Mutational analysis of a nanobody designed against KaiB

The starting design is a 125-residue nanobody directed at KaiB, a bacterial circadian clock protein. All structures and changes in binding described here come from a computational model that evaluates predicted interfaces, not from measurement.

Target sequence: MNHDFVRLRLYVAGDSPNSQQARKNLQAFCEKHLVGCHVLEIVDVLLSLEQALEDGILMTPALVILSASPLRTVIGTLSDPQVVLNALQLAGIER

Starting nanobody: QVQLVESGGGSVQAGGSLRLSCAASGNTDSIDAMGWFRQGPGKEREGVASIAKSDDETYYTDSVKGRFTISQDNAKNTIYLQMNSLKPEDTAMYFCAGLVLQSKNSLFSVLILYWGRGTQVTVSS

Backbone model:
């Protein structure tokens, strides 16, 4: 059973174009591939410096798959959904 | 590149107030956010408050909400931390941090963090 198991965090930097694009791409990805199976948190590094540092975030936008052990991070705007699918597979998370 | 200098630390009794300042110098136009972190004896460094340079959006850790206020004076490249209703557990070295976002291309920005040397705050019961 794997319904609320995919926990995701997207680190963004304000309203920058790359951050807005990453938000849009991730929302579309979750609606297509993770309907009913995800929890998503958006963190703005300009407002939450400590949390970004704790997760080792050095670039934005960055998607962290919190359900993975070890954590897996995908950098960039997430424009190619196969990159996110591959990261989920490497984390052992079925769609 | 960016230097940060804190001031305003000291000793107070519980219930008292202190105001910290952090002045930035160097390439300060590149700073996107500034904040305060603290490290108590035998503890890890933790975030306290931060403020975005462009729109004054703020963050506070739960243990200081309602007691501490972060603010900035962009003309002076300075942030402040007004600390009211101080408790012994607020005793720590307080560090100023500056965040620079550096765009590399259309895909991502690189985060660069600068630290000050810290200023000691001691709250006695």
């Amino acid at each position: 059973m794997n319904h609320d198991f995919v926990r995701l965090r997207l680190y963004v930097a304000g309203d920058s174009p790359n951050s807005q694009q990453a938000r849009k791409n991730l929302q579309a990805f979750c609606e297509k591939h993770l309907v009913g199976c995800h929890v998503l948190e958006i963190v703005d590094v300009l407002l939450s410096l400590e949390q970004a540092l704790e997760d080792g975030i050095l670039m934005t936008p960055a998607l962290v798959i919190l359900s993975a052990s070890p954590l897996r991070t995908v950098i960039g705007t997430l424009s190619d959904p196969q990159v996110v699918l591959n990261a989920l597979q490497l984390a052992g998370i079925e769609r | 590149q960016v230097q940060l200098v804190e001031s305003g630390g000291g000793s107070v009794q519980a219930g008292g107030s202190l105001r910290l300042s952090c002045a930035a110098s160097g390439n300060t136009d590149s700073i996107d956010a500034m904040g305060w972190f603290r490290q108590g004896p035998g503890k890890e460094r933790e975030g306290v408050a931060s403020i975005a340079k462009s729109d004054d959006e703020t963050y506070y850790t739960d243990s200081v909400k309602g007691r501490f206020t972060i603010s900035q004076d962009n003309a002076k490249n300075t942030i402040y931390l007004q600390m009211n209703s101080l408790k012994p557990e607020d005793t720590a070295m307080y560090f100023c941090a500056g965040l620079v976002l550096q765009s590399k291309n259309s895909l991502f920005s690189v985060l660069i963090l600068y630290w000050g040397r810290g200023t000691q705050v001691t709250v006695s019961s």

Residues are numbered sequentially along each chain, without an antibody scheme. The nanobody's framework residues Phe37 and Trp115 rest against the KaiB helix bearing Leu49, Glu50 and Leu53, while CDR1 and CDR2 meet the loop carrying Leu46 and Leu47. CDR3 runs alongside KaiB residues 57 to 60, forming backbone hydrogen bonds with Leu58 and Thr60. Each candidate is made from, and compared with, the best design so far, called the template.

Candidate 1. Relative to the template, L101R with L107W is predicted to strongly disfavor complex formation. In CDR3, Leu101 lies against KaiB Ala13 and Leu46, whereas Leu107 only grazes the target. The variant cannot be placed reliably. A charge on that nonpolar patch may be costly, but the two mutations are not separated.

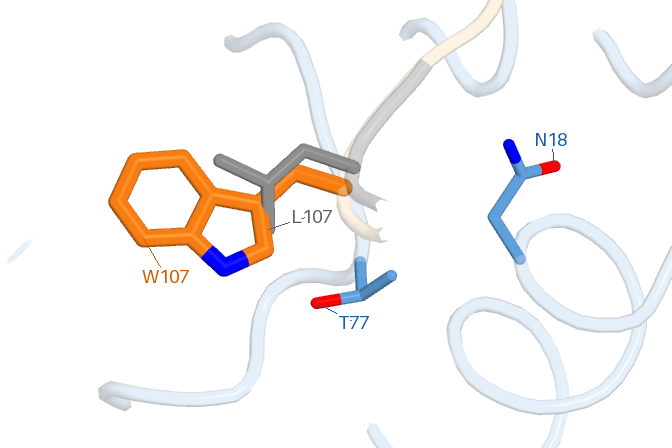
L107W near KaiB Asn18 and Thr77, with the old side chain gray, the new one orange and target residues blue. Here and below, any dashes link polar atoms that lie close in one sampled model; the text follows the consensus of the predictions, so the two can differ.

Candidate 2. For the S50L and S109Y variant, predicted affinity falls sharply, and its orientation is uncertain. Ser50 in CDR2 hydrogen-bonds to the backbone of KaiB Leu47, which a leucine side chain cannot do. Ser109 in CDR3 pairs backbone to backbone with the target's Thr60, where tyrosine might be too bulky. Either mutation could be responsible.

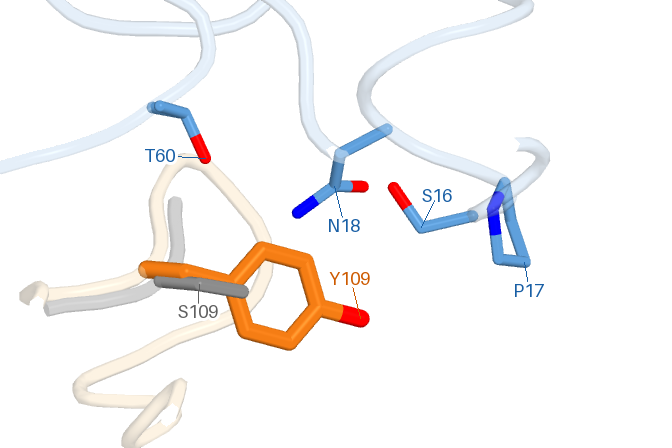
S109Y near KaiB Ser16, Asn18 and Thr60.

Candidate 3. In the computational screen, L111Q is predicted to weaken binding greatly. Leu111 in CDR3 nestles among KaiB Val45, Ile57, Leu58, Met59 and Thr60, and its backbone bonds to Leu58. No dependable complex emerges with glutamine, probably because its polar amide suits this largely hydrophobic site poorly.

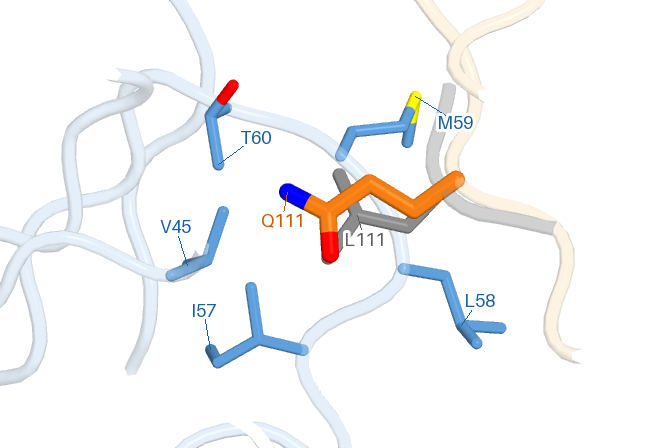
L111Q overlaid on the template's pose, near KaiB Val45 and residues 57 to 60.

Candidate 4. If M34V is made, binding is expected to be much poorer. Met34 in CDR1 has no stable contact with KaiB, so the contacts do not explain why the model loses a clear binding mode. This position usually points into the nanobody core, and a shorter, branched residue may unsettle the neighboring loops.

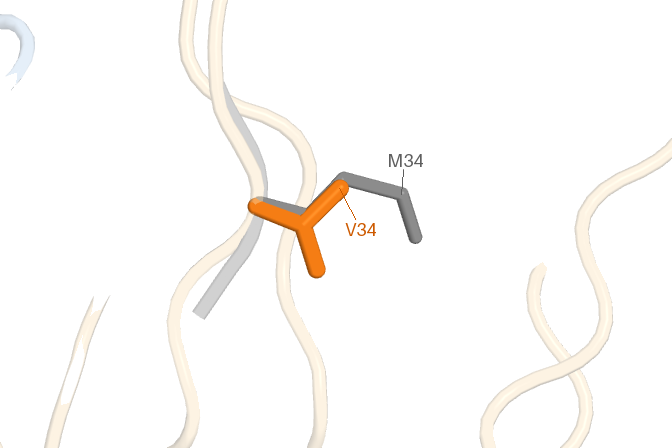
M34V overlaid on the template's pose, with no target residue close enough to draw.

Candidate 5. Together, L111D and L113T appear in the model to disfavor association heavily, leaving no reliable arrangement. They replace two CDR3 leucines, one beside KaiB Val45 and Ile57 and the other against Leu53. Burying aspartate is likely to be expensive, and threonine offers less nonpolar surface, though their separate effects are unknown.

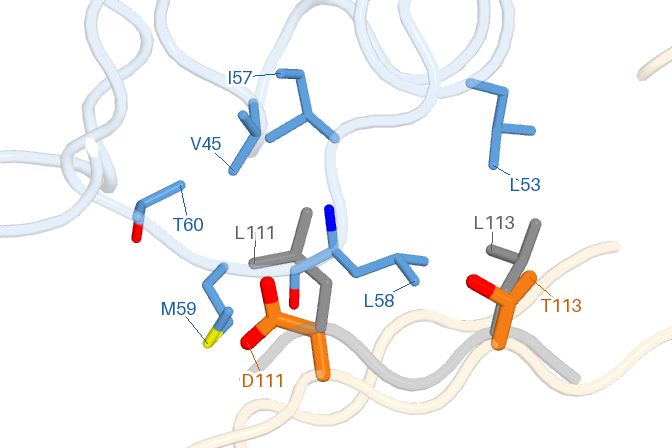
L111D and L113T overlaid on the template's pose, near KaiB Val45, Leu53 and residues 57 to 60.

Candidate 6. With L101N, computed affinity drops steeply, and the binding geometry becomes uncertain. Asparagine is close to leucine in size but polar. This single mutation therefore suggests that KaiB Ala13 and Leu46 prefer a hydrophobic partner, consistent with the arginine in candidate 1.

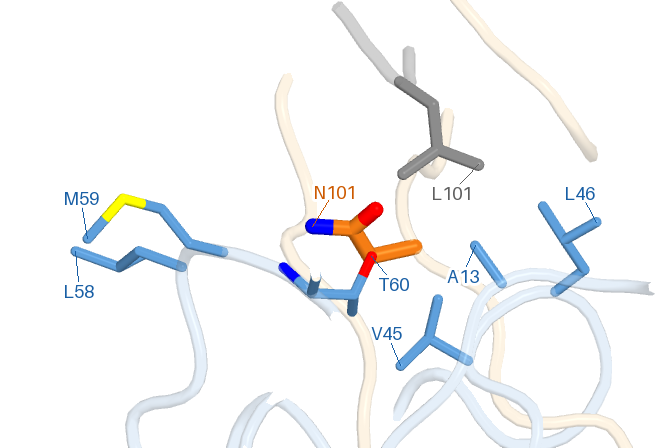
L101N overlaid on the template's pose, near KaiB Ala13, Val45 and Leu46.

Candidate 7. D32Y is predicted to weaken binding, though less severely than the preceding mutations. Asp32 in CDR1 only brushes KaiB Leu46. An aromatic ring could in principle extend that contact, but the variant has no well-defined placement, and the cause is unclear.

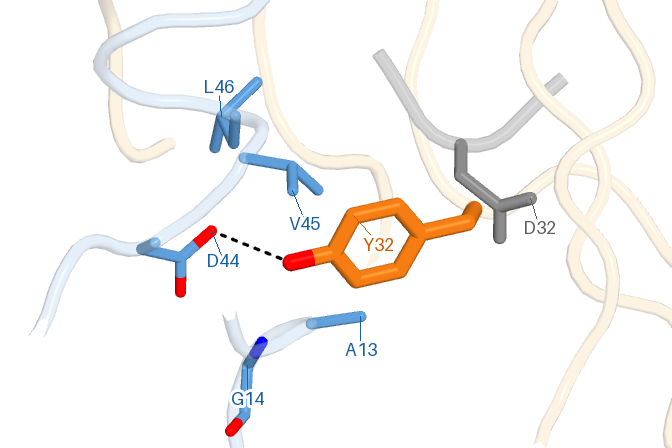
D32Y near KaiB Ala13, Asp44 and Leu46.

Candidate 8. With L99F, binding is likely to be far poorer, according to the model. Leu99 in CDR3 fits against KaiB Val45, Leu46 and Leu49. Phenylalanine is also hydrophobic, yet yields no trustworthy complex, which suggests that size and shape matter here too.

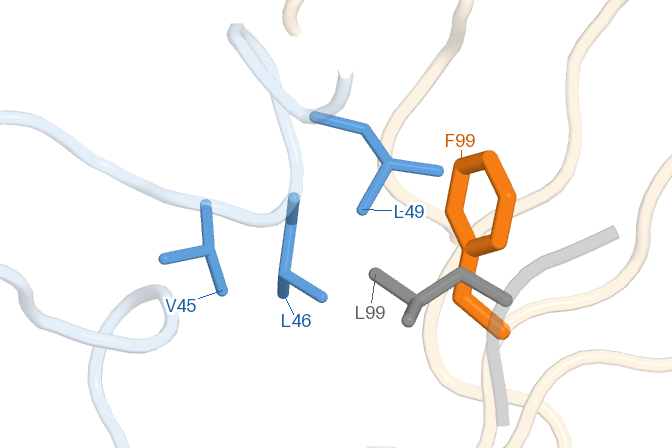
L99F near KaiB Val45, Leu46 and Leu49.

Candidate 9. The pair L107Y and S109N is predicted to favor complex formation. Tyr107, like the leucine, only skims KaiB around Asn18 and Thr77, and Asn109 retains the backbone bond to Thr60. These unchanged contacts do not explain the gain, and neither mutation can be credited alone. Both enter the template.

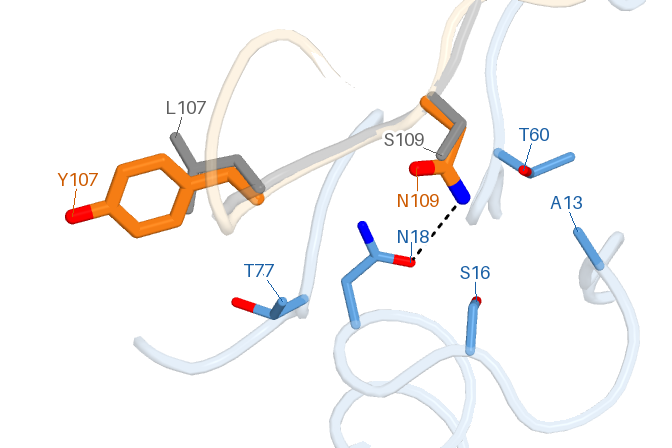
S109N and L107Y near KaiB Asn18, Thr60 and Thr77.

Candidate 10. For S50T with L99G, modelled affinity falls substantially, and the docking is unresolved. Glycine removes the side chain that covers KaiB Val45 and Leu46. Threonine keeps a hydroxyl that could bond to the target's Leu47 backbone, but adds a methyl group. The lost leucine is a plausible, though not isolated, cause.

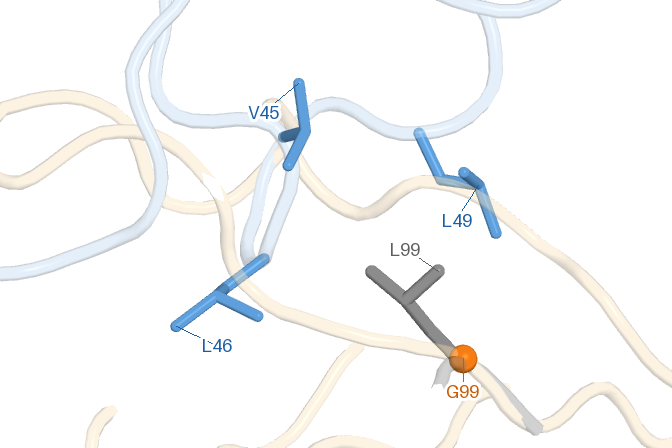
L99G overlaid on the template's pose, near KaiB Val45, Leu46 and Leu49.

Candidate 11. The screen predicts that A52K strengthens binding greatly. Ala52 in CDR2 scarcely reaches KaiB Leu47, whereas lysine lies along Leu46 and Leu47 and forms a salt bridge with Asp44. Its hydrocarbon stem and charged tip seem well matched to two leucines bordered by an acid. Lys52 is carried forward.

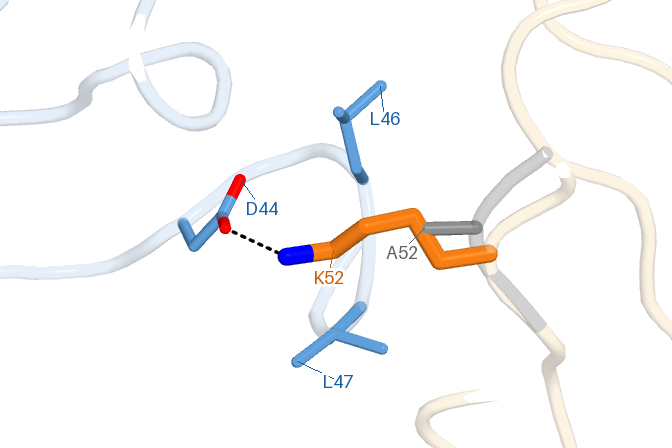
A52K near KaiB Asp44, Leu46 and Leu47.

Candidate 12. If N109Q and L111S are introduced, much poorer binding is expected. Both positions hold CDR3 to the target through backbone bonds, to Thr60 and Leu58 respectively, and the variant finds no convincing fit. Serine would leave the hydrophobic site around KaiB Val45 and Ile57 underfilled, although Gln109 may also contribute.

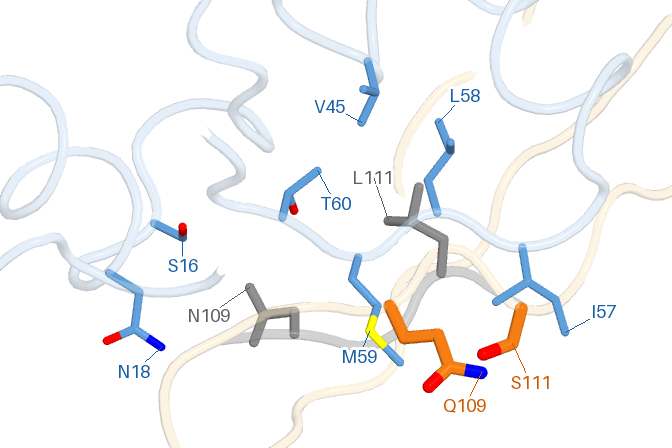
L111S and N109Q near KaiB Asn18, Val45 and residues 57 to 60.

Candidate 13. Relative to the template, L113W seems in the model to favor the complex. Tryptophan meets the same KaiB helix residues as leucine, Leu49 and Leu53, presumably covering them more fully. Elsewhere, the nanobody's Asp32 gains contact with Leu46, and Ser50 and Leu99 with Leu49, while its Tyr59 loses contact with Leu47. Trp113 joins the template.

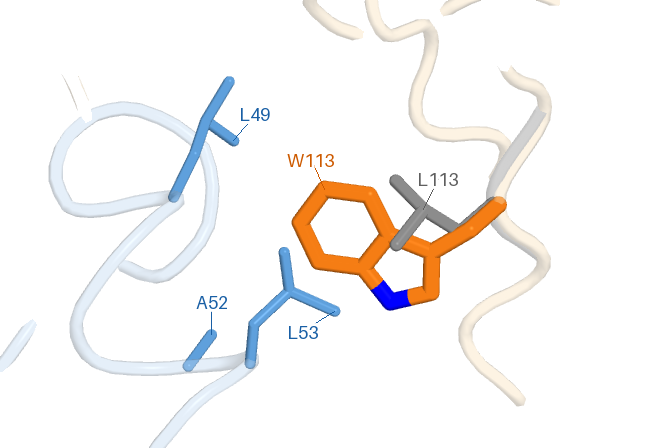
L113W near KaiB Leu49, Ala52 and Leu53.

Candidate 14. For the S50M variant, predicted affinity declines markedly. Methionine still touches KaiB Leu49 but gives up the hydrogen bond to the Leu47 backbone, and the nanobody's Asp32 loses contact with Leu46. A small hydroxyl-bearing residue appears to suit this position, despite the surrounding leucines.

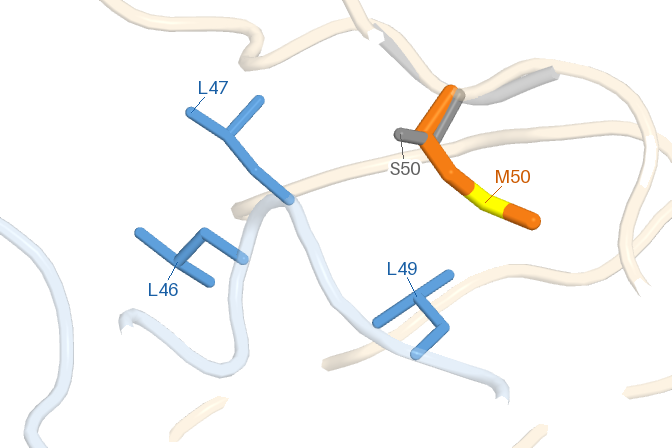
S50M near KaiB Leu46, Leu47 and Leu49.

Candidate 15. Combining T58S and L99F is predicted to weaken binding greatly. Position 58 in CDR2 loses its marginal contact with KaiB Leu47. Phe99 keeps the leucine's three partners, but the nanobody's Lys52 no longer bridges to Asp44, and its Asp32 parts from Leu46. Given candidate 8, the ring is the likelier cause, perhaps by displacing that target loop.

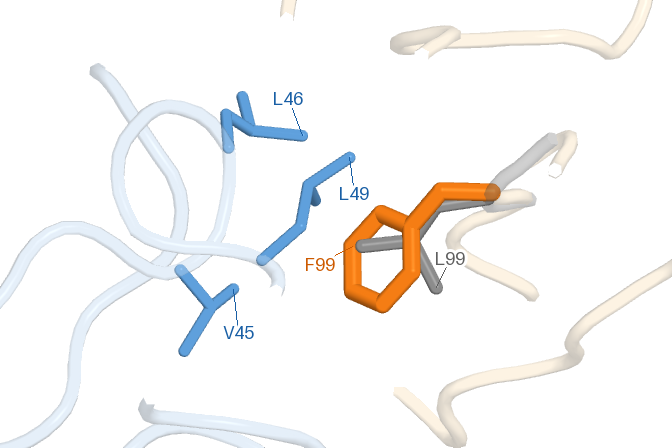
L99F near KaiB Val45, Leu46 and Leu49.

Candidate 16. With Y107N, binding is expected to be comparable. Unlike the loosely touching tyrosine, asparagine contacts KaiB Gly76 and hydrogen-bonds to the backbone and side chain of Thr77, while the nanobody's Asn109 gains a bond to Asn18. These bonds may merely replace bonds to water. The template keeps Tyr107.

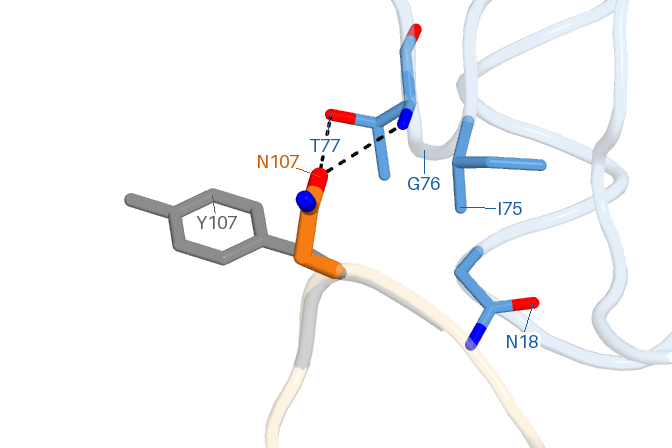
Y107N near KaiB Asn18, Gly76 and Thr77.

The best design overall is candidate 13, which carries A52K, L107Y, S109N and L113W. Its interface is modelled with confidence, and it is predicted to bind far better than the starting nanobody.

Final nanobody: QVQLVESGGGSVQAGGSLRLSCAASGNTDSIDAMGWFRQGPGKEREGVASIKKSDDETYYTDSVKGRFTISQDNAKNTIYLQMNSLKPEDTAMYFCAGLVLQSKNSYFNVLIWYWGRGTQVTVSS

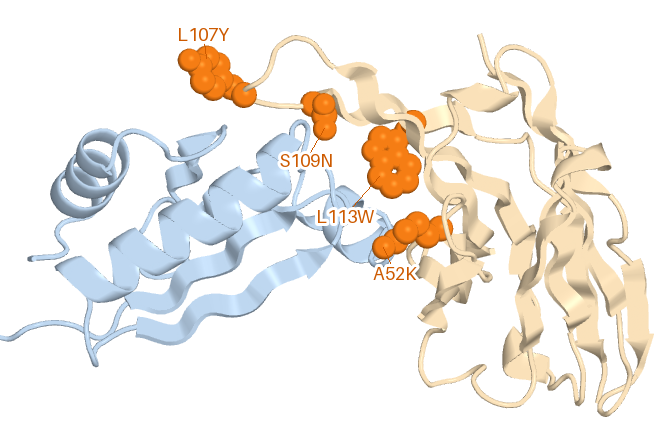
The final complex, with KaiB pale blue, the nanobody pale orange and the side chains that differ from the start as orange spheres.

Against KaiB, the predictions favor a closely fitted hydrophobic interface with a few well-placed polar groups. Nanobody leucines at 99, 101 and 111 cover the target's Ala13, Val45, Leu46 and residues 57 to 60, while tryptophan at 113 suits the helix face at Leu49 and Leu53. Serine at 50 supplies a hydrogen bond to the Leu47 backbone, and lysine at 52 reaches Asp44 across two leucines. Tyr107 and Asn109 are favored as a pair, with the CDR3 backbone bonds to Leu58 and Thr60 preserved, although asparagine serves about as well at 107. The predictions argue against polar residues at 101 and 111, aromatic rings at 32 and 99, a long nonpolar side chain at 50, and valine in place of Met34, even though that residue has no steady contact with the target.